# Mutating a nanobody against a thioesterase-like protein

The target is a fluoroacetyl-CoA-specific thioesterase-like domain-containing protein from Enterococcaceae, and the sequence used here may be just one domain of it.

Target sequence: MEEFLKEFVVGSKDTAEEIGSGDLAVLATPVMIAMVENTAKEYLHKELALEETSVGTIINAKHLRPSKVGAKIIVKVKVDSQEKTKINFSFEAFDDEQLVATGTHQRAVILTDVFLDKLANPK

The site spans the end of a helix, the loop after it, and nearby strands and loops, mixing charged side chains with hydrophobic ones. The binder is a 117-residue nanobody.

Starting sequence: QWQLVESGGGLVQAGGSLRLSCTASGFTVSKVRMGWYRQTAGNEREWVAFITRFDNIGYADSVKGRFTISRDNAKNTVYLQMNSLKPEDTAVYYCAAAGRRRPEFSWGQGTPVTVSS

Modelled complex:
Amino acid sequence: MEEFLKEFVVGSKDTAEEIGSGDLAVLATPVMIAMVENTAKEYLHKELALEETSVGTIINAKHLRPSKVGAKIIVKVKVDSQEKTKINFSFEAFDDEQLVATGTHQRAVILTDVFLDKLANPK
Amino acid sequence: QWQLVESGGGLVQAGGSLRLSCTASGFTVSKVRMGWYRQTAGNEREWVAFITRFDNIGYADSVKGRFTISRDNAKNTVYLQMNSLKPEDTAVYYCAAAGRRRPEFSWGQGTPVTVSS
Repeated sequence: MEEFLKEFVVGSKDTAEEIGSGDLAVLATPVMIAMVENTAKEYLHKELALEETSVGTIINAKHLRPSKVGAKIIVKVKVDSQEKTKINFSFEAFDDEQLVATGTHQRAVILTDVFLDKLANPK
Repeated sequence: QWQLVESGGGLVQAGGSLRLSCTASGFTVSKVRMGWYRQTAGNEREWVAFITRFDNIGYADSVKGRFTISRDNAKNTVYLQMNSLKPEDTAVYYCAAAGRRRPEFSWGQGTPVTVSS
């Protein structure tokens, strides 16, 4: 099974206080989720045809520990299954080798132009 | 080494049907983007249909609703079912395969299709 890792640094604009999801200057849960989605998206980018992109459809996350501004977050994603256009991931996030988040994420691989056309011209 | 062999072309009257086959060797059709193209004399090859490894399918507007691409993984074969054929569909049809984002394709030899009025 193939794993893919990506590193992020928590910026001052990534905190719960700054985002509005909480009161403290620690990594916001929504931003952690965005790091996970970005990591899975970039993994799939290497596998996609030029006509394809992916969109997130499900996220299930446990944010277990806080992280400070300046922390290096390592996100690891693993493909658990593929069912046609749906790809199911499990993920972990680490701060200085400490597990800080875990969960699952599903993405759908779509045809970019078809998706945008349907969005502009609903039937 | 990727090799593709098309078959199923021929002469058919307008309104008729044909099924083209493309059998691959040297690679697995379910792991790559597969497509059909066609070419008339003096013109560039025209894209007709594709199927991706994620089962996304696209068709050219000129064939949408009449042509169907499919894949039989057990036979390592891609098909083009061509229904309601028109004289404008007369061409040499080529099967093509590409790696994920490669601009170059592996091509078959082509199979001629003639649709008479």

Numbering runs sequentially along each chain, without an antibody scheme. Nothing here was measured: the structures and all effects on binding are a model's predictions.

At the start, the binder's CDR2 makes most of the contacts. Phe50 lies against target Glu51 and Leu111, Thr52 and Asn56 hydrogen-bond to target Glu52, Arg53 pairs with target Glu47, and Phe54 sits beside target Leu48. Arg33 in CDR1 and Arg100 in CDR3 form salt bridges with target Glu51 and Glu47, respectively. Every mutation is in the binder, and each mutant is built from and compared with the template, the best design so far.

Mutant 1. Phe54→Met is strongly disfavored by the calculation. In the template, this CDR2 ring rests against target Glu47, Leu48, Gln82, Ile87 and Val109. With methionine, the model cannot place the nanobody reliably. Methionine is hydrophobic but flexible, which suggests that shape matters here as well as greasiness. Phe54 stays.

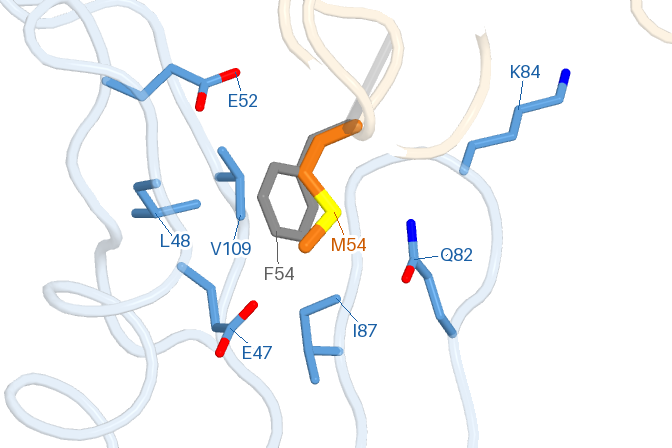
Phe54→Met, with the old side chain in gray, the new one in orange, and target residues including Leu48, Ile87 and Val109 in blue. In every panel, a dashed line is a polar contact in that particular model; only those that persist from model to model count as bonds in the text.

Mutant 2. Glu104→Pro is predicted to be beneficial and gives a new template. Neither residue at this CDR3 position keeps in contact with the target, but Phe54 now also reaches target Leu44, and binder Asp55 meets target Lys84. The effect is probably indirect: proline may restrict the loop's shape, or losing a negative charge may suit a glutamate-rich site.

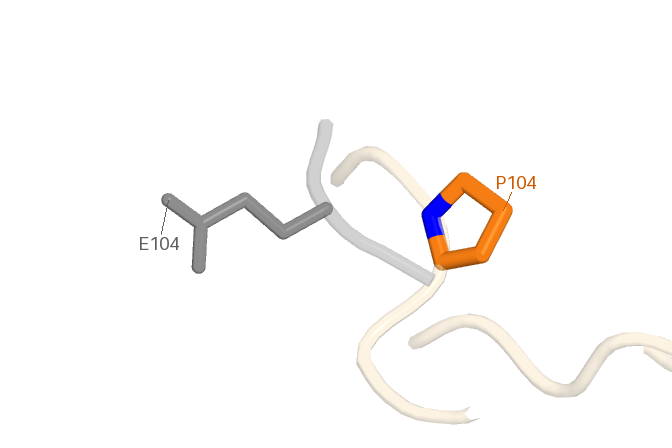
Glu104→Pro, with the old binder laid onto the new pose and no target residue near enough to draw.

Mutant 3. With Phe54→Trp, predicted affinity decreases, and the template is kept. Tryptophan still touches target Leu44, Leu48, Gln82, Ile87 and Val109, but trades packing against Glu47 for a hydrogen bond to its backbone. Binder Arg53 loses a backbone hydrogen bond to target Gln82, so the larger ring may fit only by shifting its neighbor.

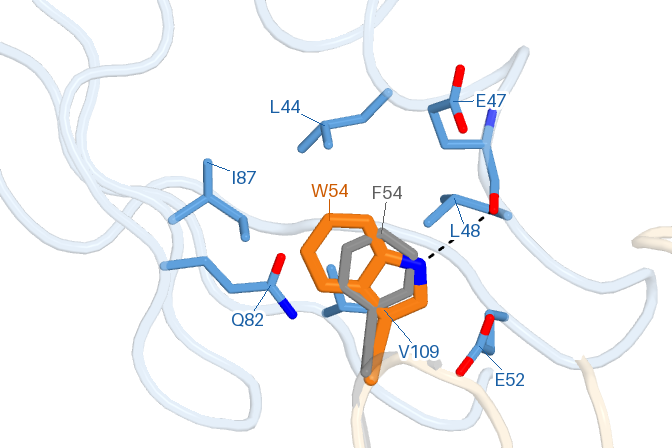
Phe54→Trp among target Leu44, Glu47, Leu48, Gln82, Ile87 and Val109.

Mutant 4. Phe54→Leu + Asn56→Val is computed to be highly unfavorable and is dropped. No dependable binding arrangement emerges. Leucine lacks the broad aromatic face, and valine cannot reproduce the side-chain hydrogen bonding of Asn56, which links to target Glu52 and the Val109 backbone. Either CDR2 change could be responsible.

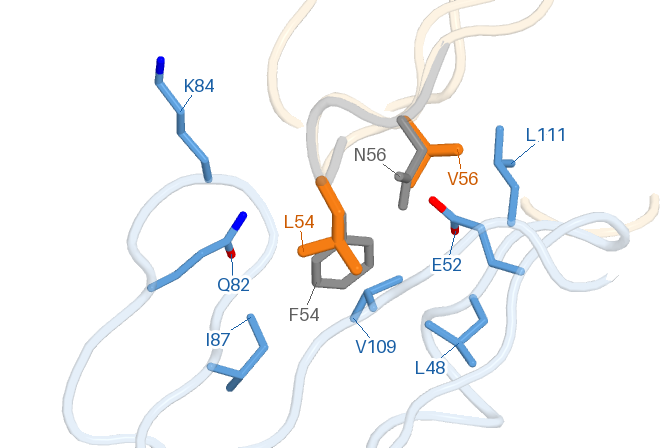
Phe54→Leu + Asn56→Val laid onto the earlier pose, near target Glu52, Ile87, Val109 and Leu111.

Mutant 5. Arg33→Thr + Asp55→Asn is predicted to be neutral, so the template stands. In CDR1, threonine gives up the salt bridge to target Glu51 and only grazes Ala49, while binder Phe50 also loses contact with Glu51. In CDR2, Asn55 stays against target Lys84 and adds a hydrogen bond to its backbone. The gains and losses may cancel, or each may matter little.

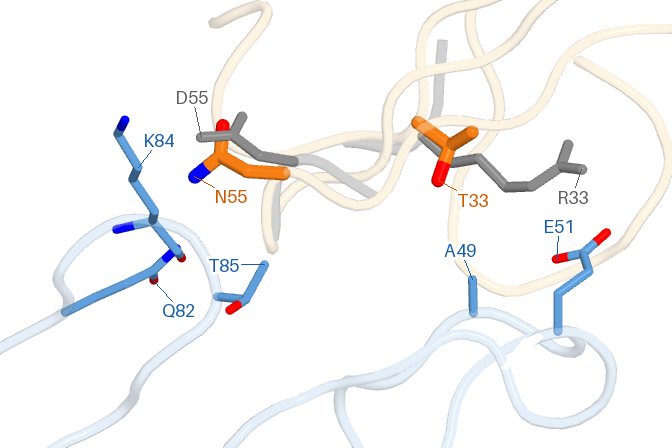
Arg33→Thr + Asp55→Asn with target Ala49, Glu51, Gln82, Lys84 and Thr85.

Mutant 6. Phe54→Gln + Asp55→Glu sharply decreases predicted affinity and is set aside. The model no longer settles on a complex. Glutamine puts a polar amide where the ring covers target Leu44, Leu48, Ile87 and Val109, making it the likelier cause, although the two mutations are not separated.

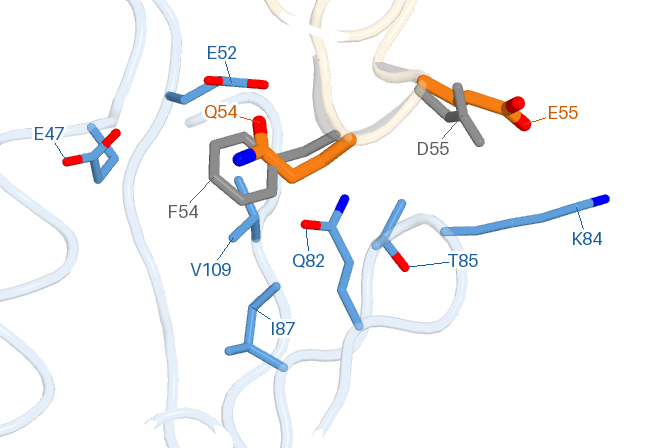
Phe54→Gln + Asp55→Glu laid onto the earlier pose, near target Gln82, Lys84, Ile87 and Val109.

Mutant 7. Asp55→His + Arg100→Gly is favored by the calculation, and both mutations enter the template. His55 leans on target Lys84 as aspartate did. Glycine loses Arg100's hydrogen bond to the target Lys46 backbone and only brushes the stretch from Lys46 to Ala49. Binder Arg101, however, gains contact with target His45 and a backbone-to-backbone hydrogen bond with Leu48. A small, flexible residue may let CDR3 settle closer, but neither mutation can be credited alone.

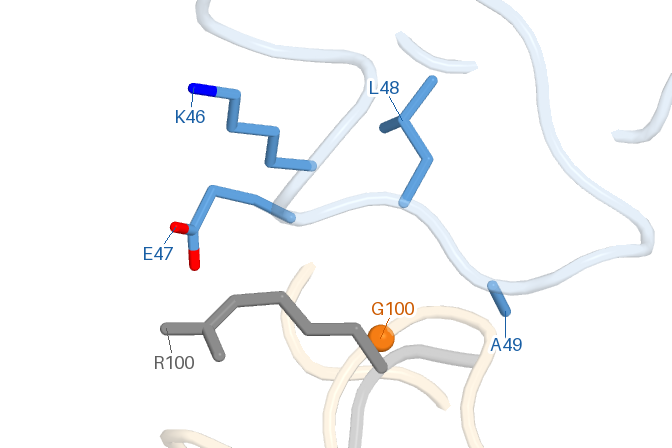
Arg100→Gly beside target Lys46, Glu47, Leu48 and Ala49.

Mutant 8. Thr52→Arg + Gly100→Gln is predicted to be severely deleterious and is not kept. Thr52 in CDR2 touches and hydrogen-bonds to target Glu52, whereas the mutant has no reliable placement. Arginine might seem a natural partner for glutamate, but it may be too long for this space. Glutamine could also crowd CDR3 against the target helix.

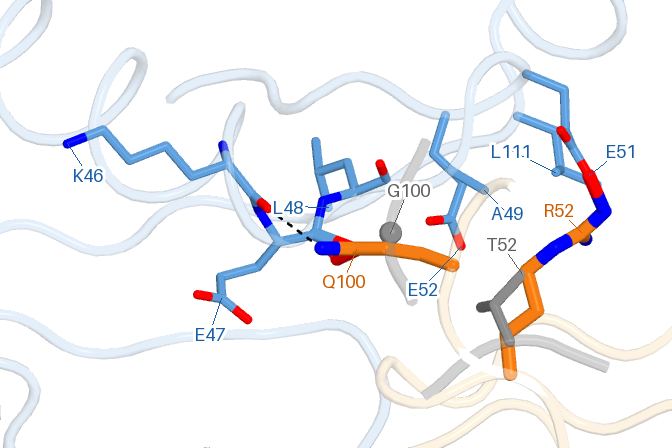
Thr52→Arg + Gly100→Gln with target Lys46, Glu47, Glu51 and Glu52.

Mutant 9. For Thr52→His + His55→Leu, predicted affinity decreases steeply, leaving the template unchanged. The model finds no convincing complex. A bulky ring replaces the small hydroxyl-bearing residue at target Glu52, and a nonpolar side chain replaces the histidine at Lys84. Together with mutant 8, this hints that position 52 has little room, though both mutants carry a second change.

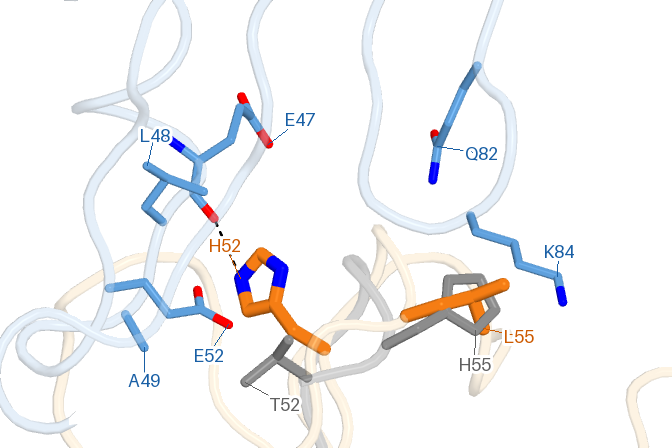
Thr52→His + His55→Leu with target Glu47, Glu52, Gln82 and Lys84.

Mutant 10. Asn56→Tyr is heavily disfavored by the calculation, so asparagine remains. Asn56 hydrogen-bonds to target Glu52 and the Val109 backbone while resting against Ile110 and Leu111. With tyrosine, the nanobody's position becomes uncertain. A compact amide seems suited to bridging these strand residues at a spacing that a long aromatic side chain cannot match.

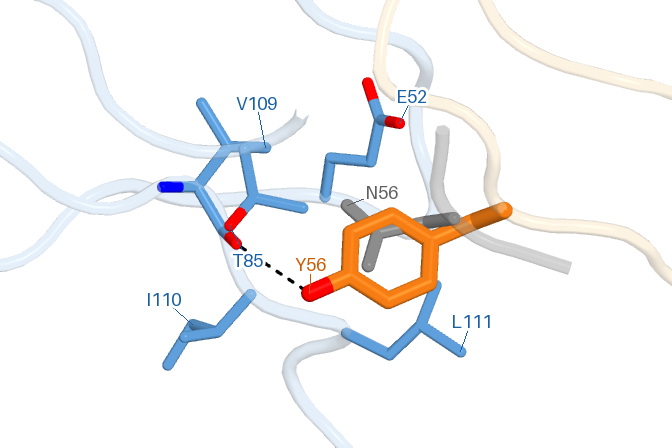
Asn56→Tyr near target Glu52, Thr85, Val109, Ile110 and Leu111.

Mutant 11. With Arg33→Tyr + Phe105→Asp, predicted affinity increases, and the pair is carried forward. Tyr33 loses the salt bridge and only skims target Ala49 and Glu51, while position 105 in CDR3 has no lasting contact before or after. Nearby, Arg101 exchanges its backbone bond with target Leu48 for a hydrogen bond to the Glu52 backbone, and binder Pro103 comes to rest on target Leu50. A repositioned CDR3 may explain the gain, but which mutation drives it is unresolved.

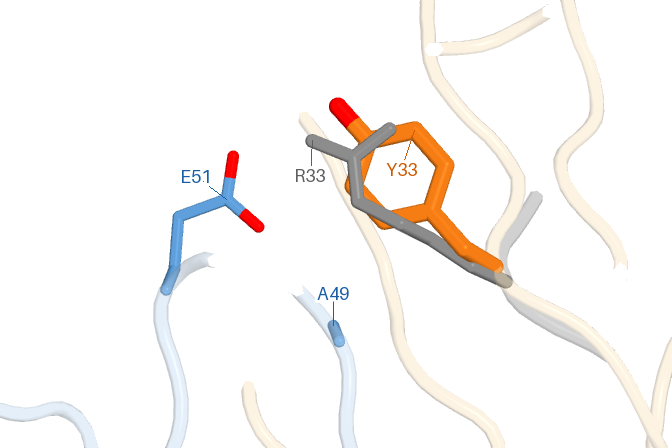
Arg33→Tyr beside target Ala49 and Glu51.

Mutant 12. Phe54→His + Pro103→Val is computed to be very unfavorable and is discarded. Histidine hydrogen-bonds to target Glu47, but retains only Val109 of the ring's packing partners. Val103 loses touch with target Leu50, and Arg53 loses its backbone bond to target Gln82. A small polar ring probably covers the hydrophobic patch poorly, though the CDR3 change may contribute.

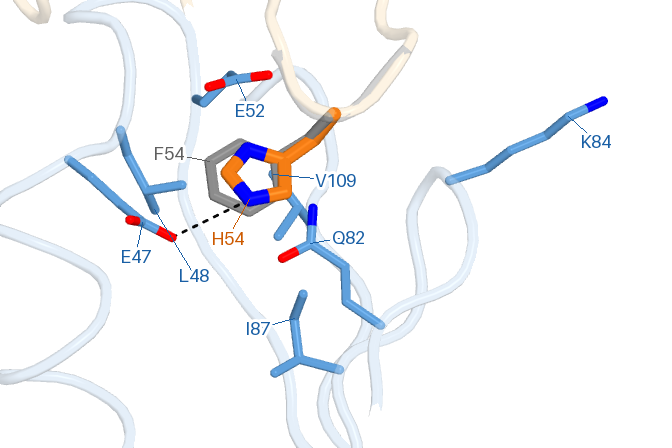
Phe54→His among target Glu47, Leu48, Gln82, Ile87 and Val109.

Mutant 13. Phe54→Arg is predicted to be strongly deleterious, and the template holds. Arginine forms a salt bridge with target Glu47, hydrogen-bonds to Gln82 and still touches Ile87 and Val109. Contact with target Leu44 and Leu48 disappears, as does Arg53's backbone bond to Gln82. The new polar interactions apparently cannot repay those losses.

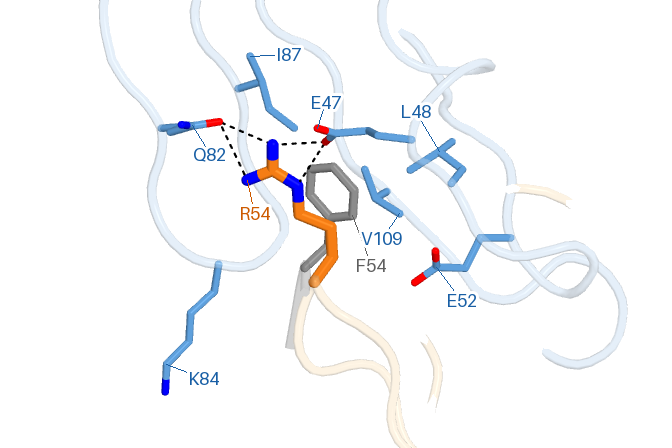
Phe54→Arg among target Glu47, Leu48, Gln82, Ile87 and Val109.

Mutant 14. His55→Glu + Pro103→Glu leaves predicted affinity about the same and is not adopted. The glutamates preserve the contacts with target Lys84 and Leu50, respectively. Arg101 gains a hydrogen bond to target His45, while Arg53 loses its backbone bond to target Gln82. Both positions appear tolerant, which supports suspecting Gln54 in mutant 6.

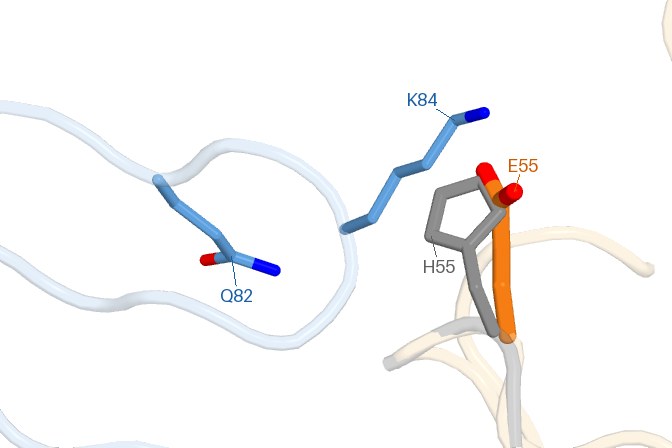
His55→Glu beside target Gln82 and Lys84.

Mutant 15. Thr52→Lys + Arg53→Glu is disfavored by a wide margin in the calculation, and neither change is retained. The mutant cannot be positioned with confidence. Glutamate replaces Arg53's salt bridge to target Glu47 with a likely repulsion, while lysine removes the hydroxyl facing target Glu52. Either could account for the result.

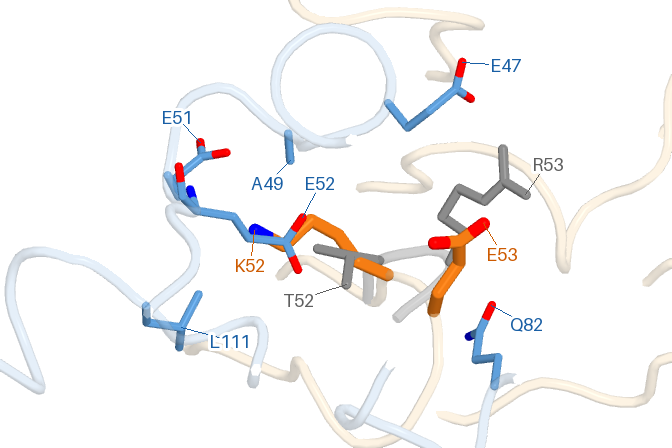
Thr52→Lys + Arg53→Glu laid onto the earlier pose, near target Glu47, Glu51, Glu52 and Gln82.

Mutant 16. Arg101→His is computed to be neutral, so arginine stays. In the template, this CDR3 residue lies along target His45, Leu48, Ala49 and Leu50 and hydrogen-bonds to the backbones of Ala49 and Glu52. Histidine still touches His45 and Leu50, and bonds to the backbones of Leu48 and Ala49. It seems able to do much the same job.

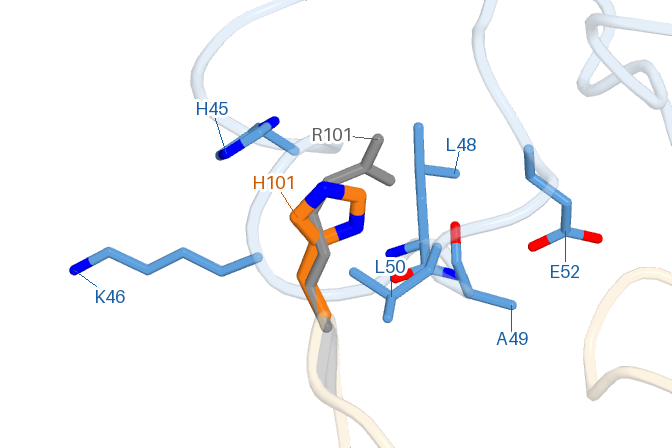
Arg101→His with target His45, Leu48, Ala49, Leu50 and Glu52.

Mutant 17. Arg101→Ile brings a large decrease in predicted affinity and is rejected. Isoleucine makes no persistent contact with the target, and Pro103 also comes away from target Leu50. Unlike arginine and histidine, its side chain cannot donate a hydrogen bond, which suggests that bonding to the target backbone helps hold CDR3 in place.

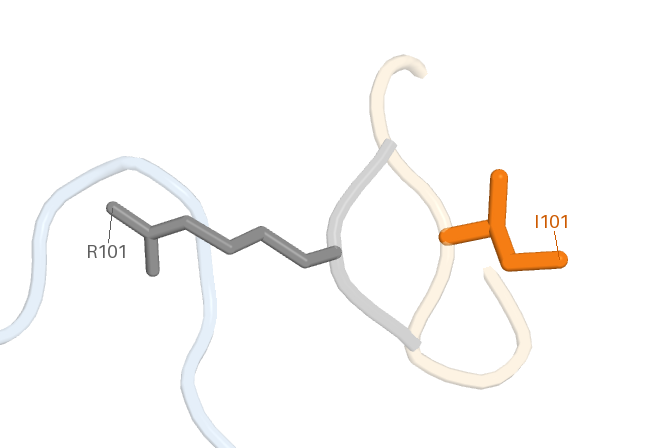
Arg101→Ile, with the old binder laid onto the new pose and no target residue near enough to draw.

The best design overall is mutant 11, which carries Arg33→Tyr + Asp55→His + Arg100→Gly + Glu104→Pro + Phe105→Asp. The calculation strongly favors it over the start, although its interface is predicted with only moderate confidence.

Final sequence: QWQLVESGGGLVQAGGSLRLSCTASGFTVSKVYMGWYRQTAGNEREWVAFITRFHNIGYADSVKGRFTISRDNAKNTVYLQMNSLKPEDTAVYYCAAAGGRRPPDSWGQGTPVTVSS

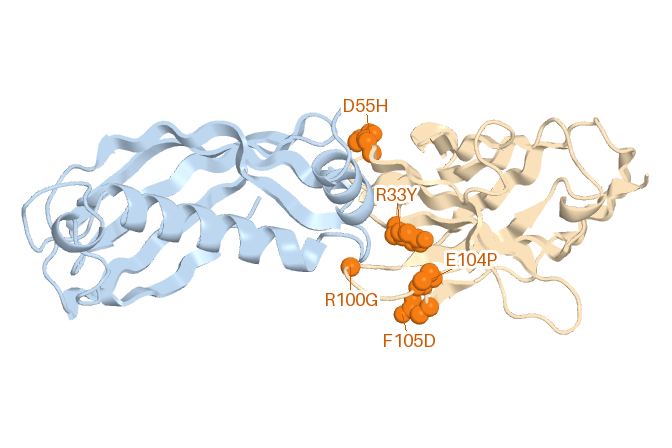
The final complex, with the target in pale blue, the binder in pale orange, and side chains that differ from the start as orange spheres.

Against this target, the predictions favor an interface built around CDR2. Phenylalanine at binder position 54 covers target Leu44, Leu48, Ile87 and Val109 and outranks every replacement tried. Around it, the preferred residues are compact, polar Thr52 and Asn56 facing target Glu52, and positive Arg53 facing target Glu47, though the evidence for positions 52 and 53 comes only from paired mutations. Phe50 contacts target Glu51 and Leu111 but is untested.

In CDR3, the predictions favor a hydrogen-bond donor at 101, arginine or histidine, against the target loop around Ala49. Proline at 104 is favored without touching the target, while Gly100 and Asp105 each belong to a favored pair. Positions 33, 55 and 103 appear to allow some variety. The changes to avoid are replacing Phe54, even with another hydrophobic residue, putting a bulky ring at 56 or isoleucine at 101, and probably enlarging Thr52 or reversing the charge of Arg53.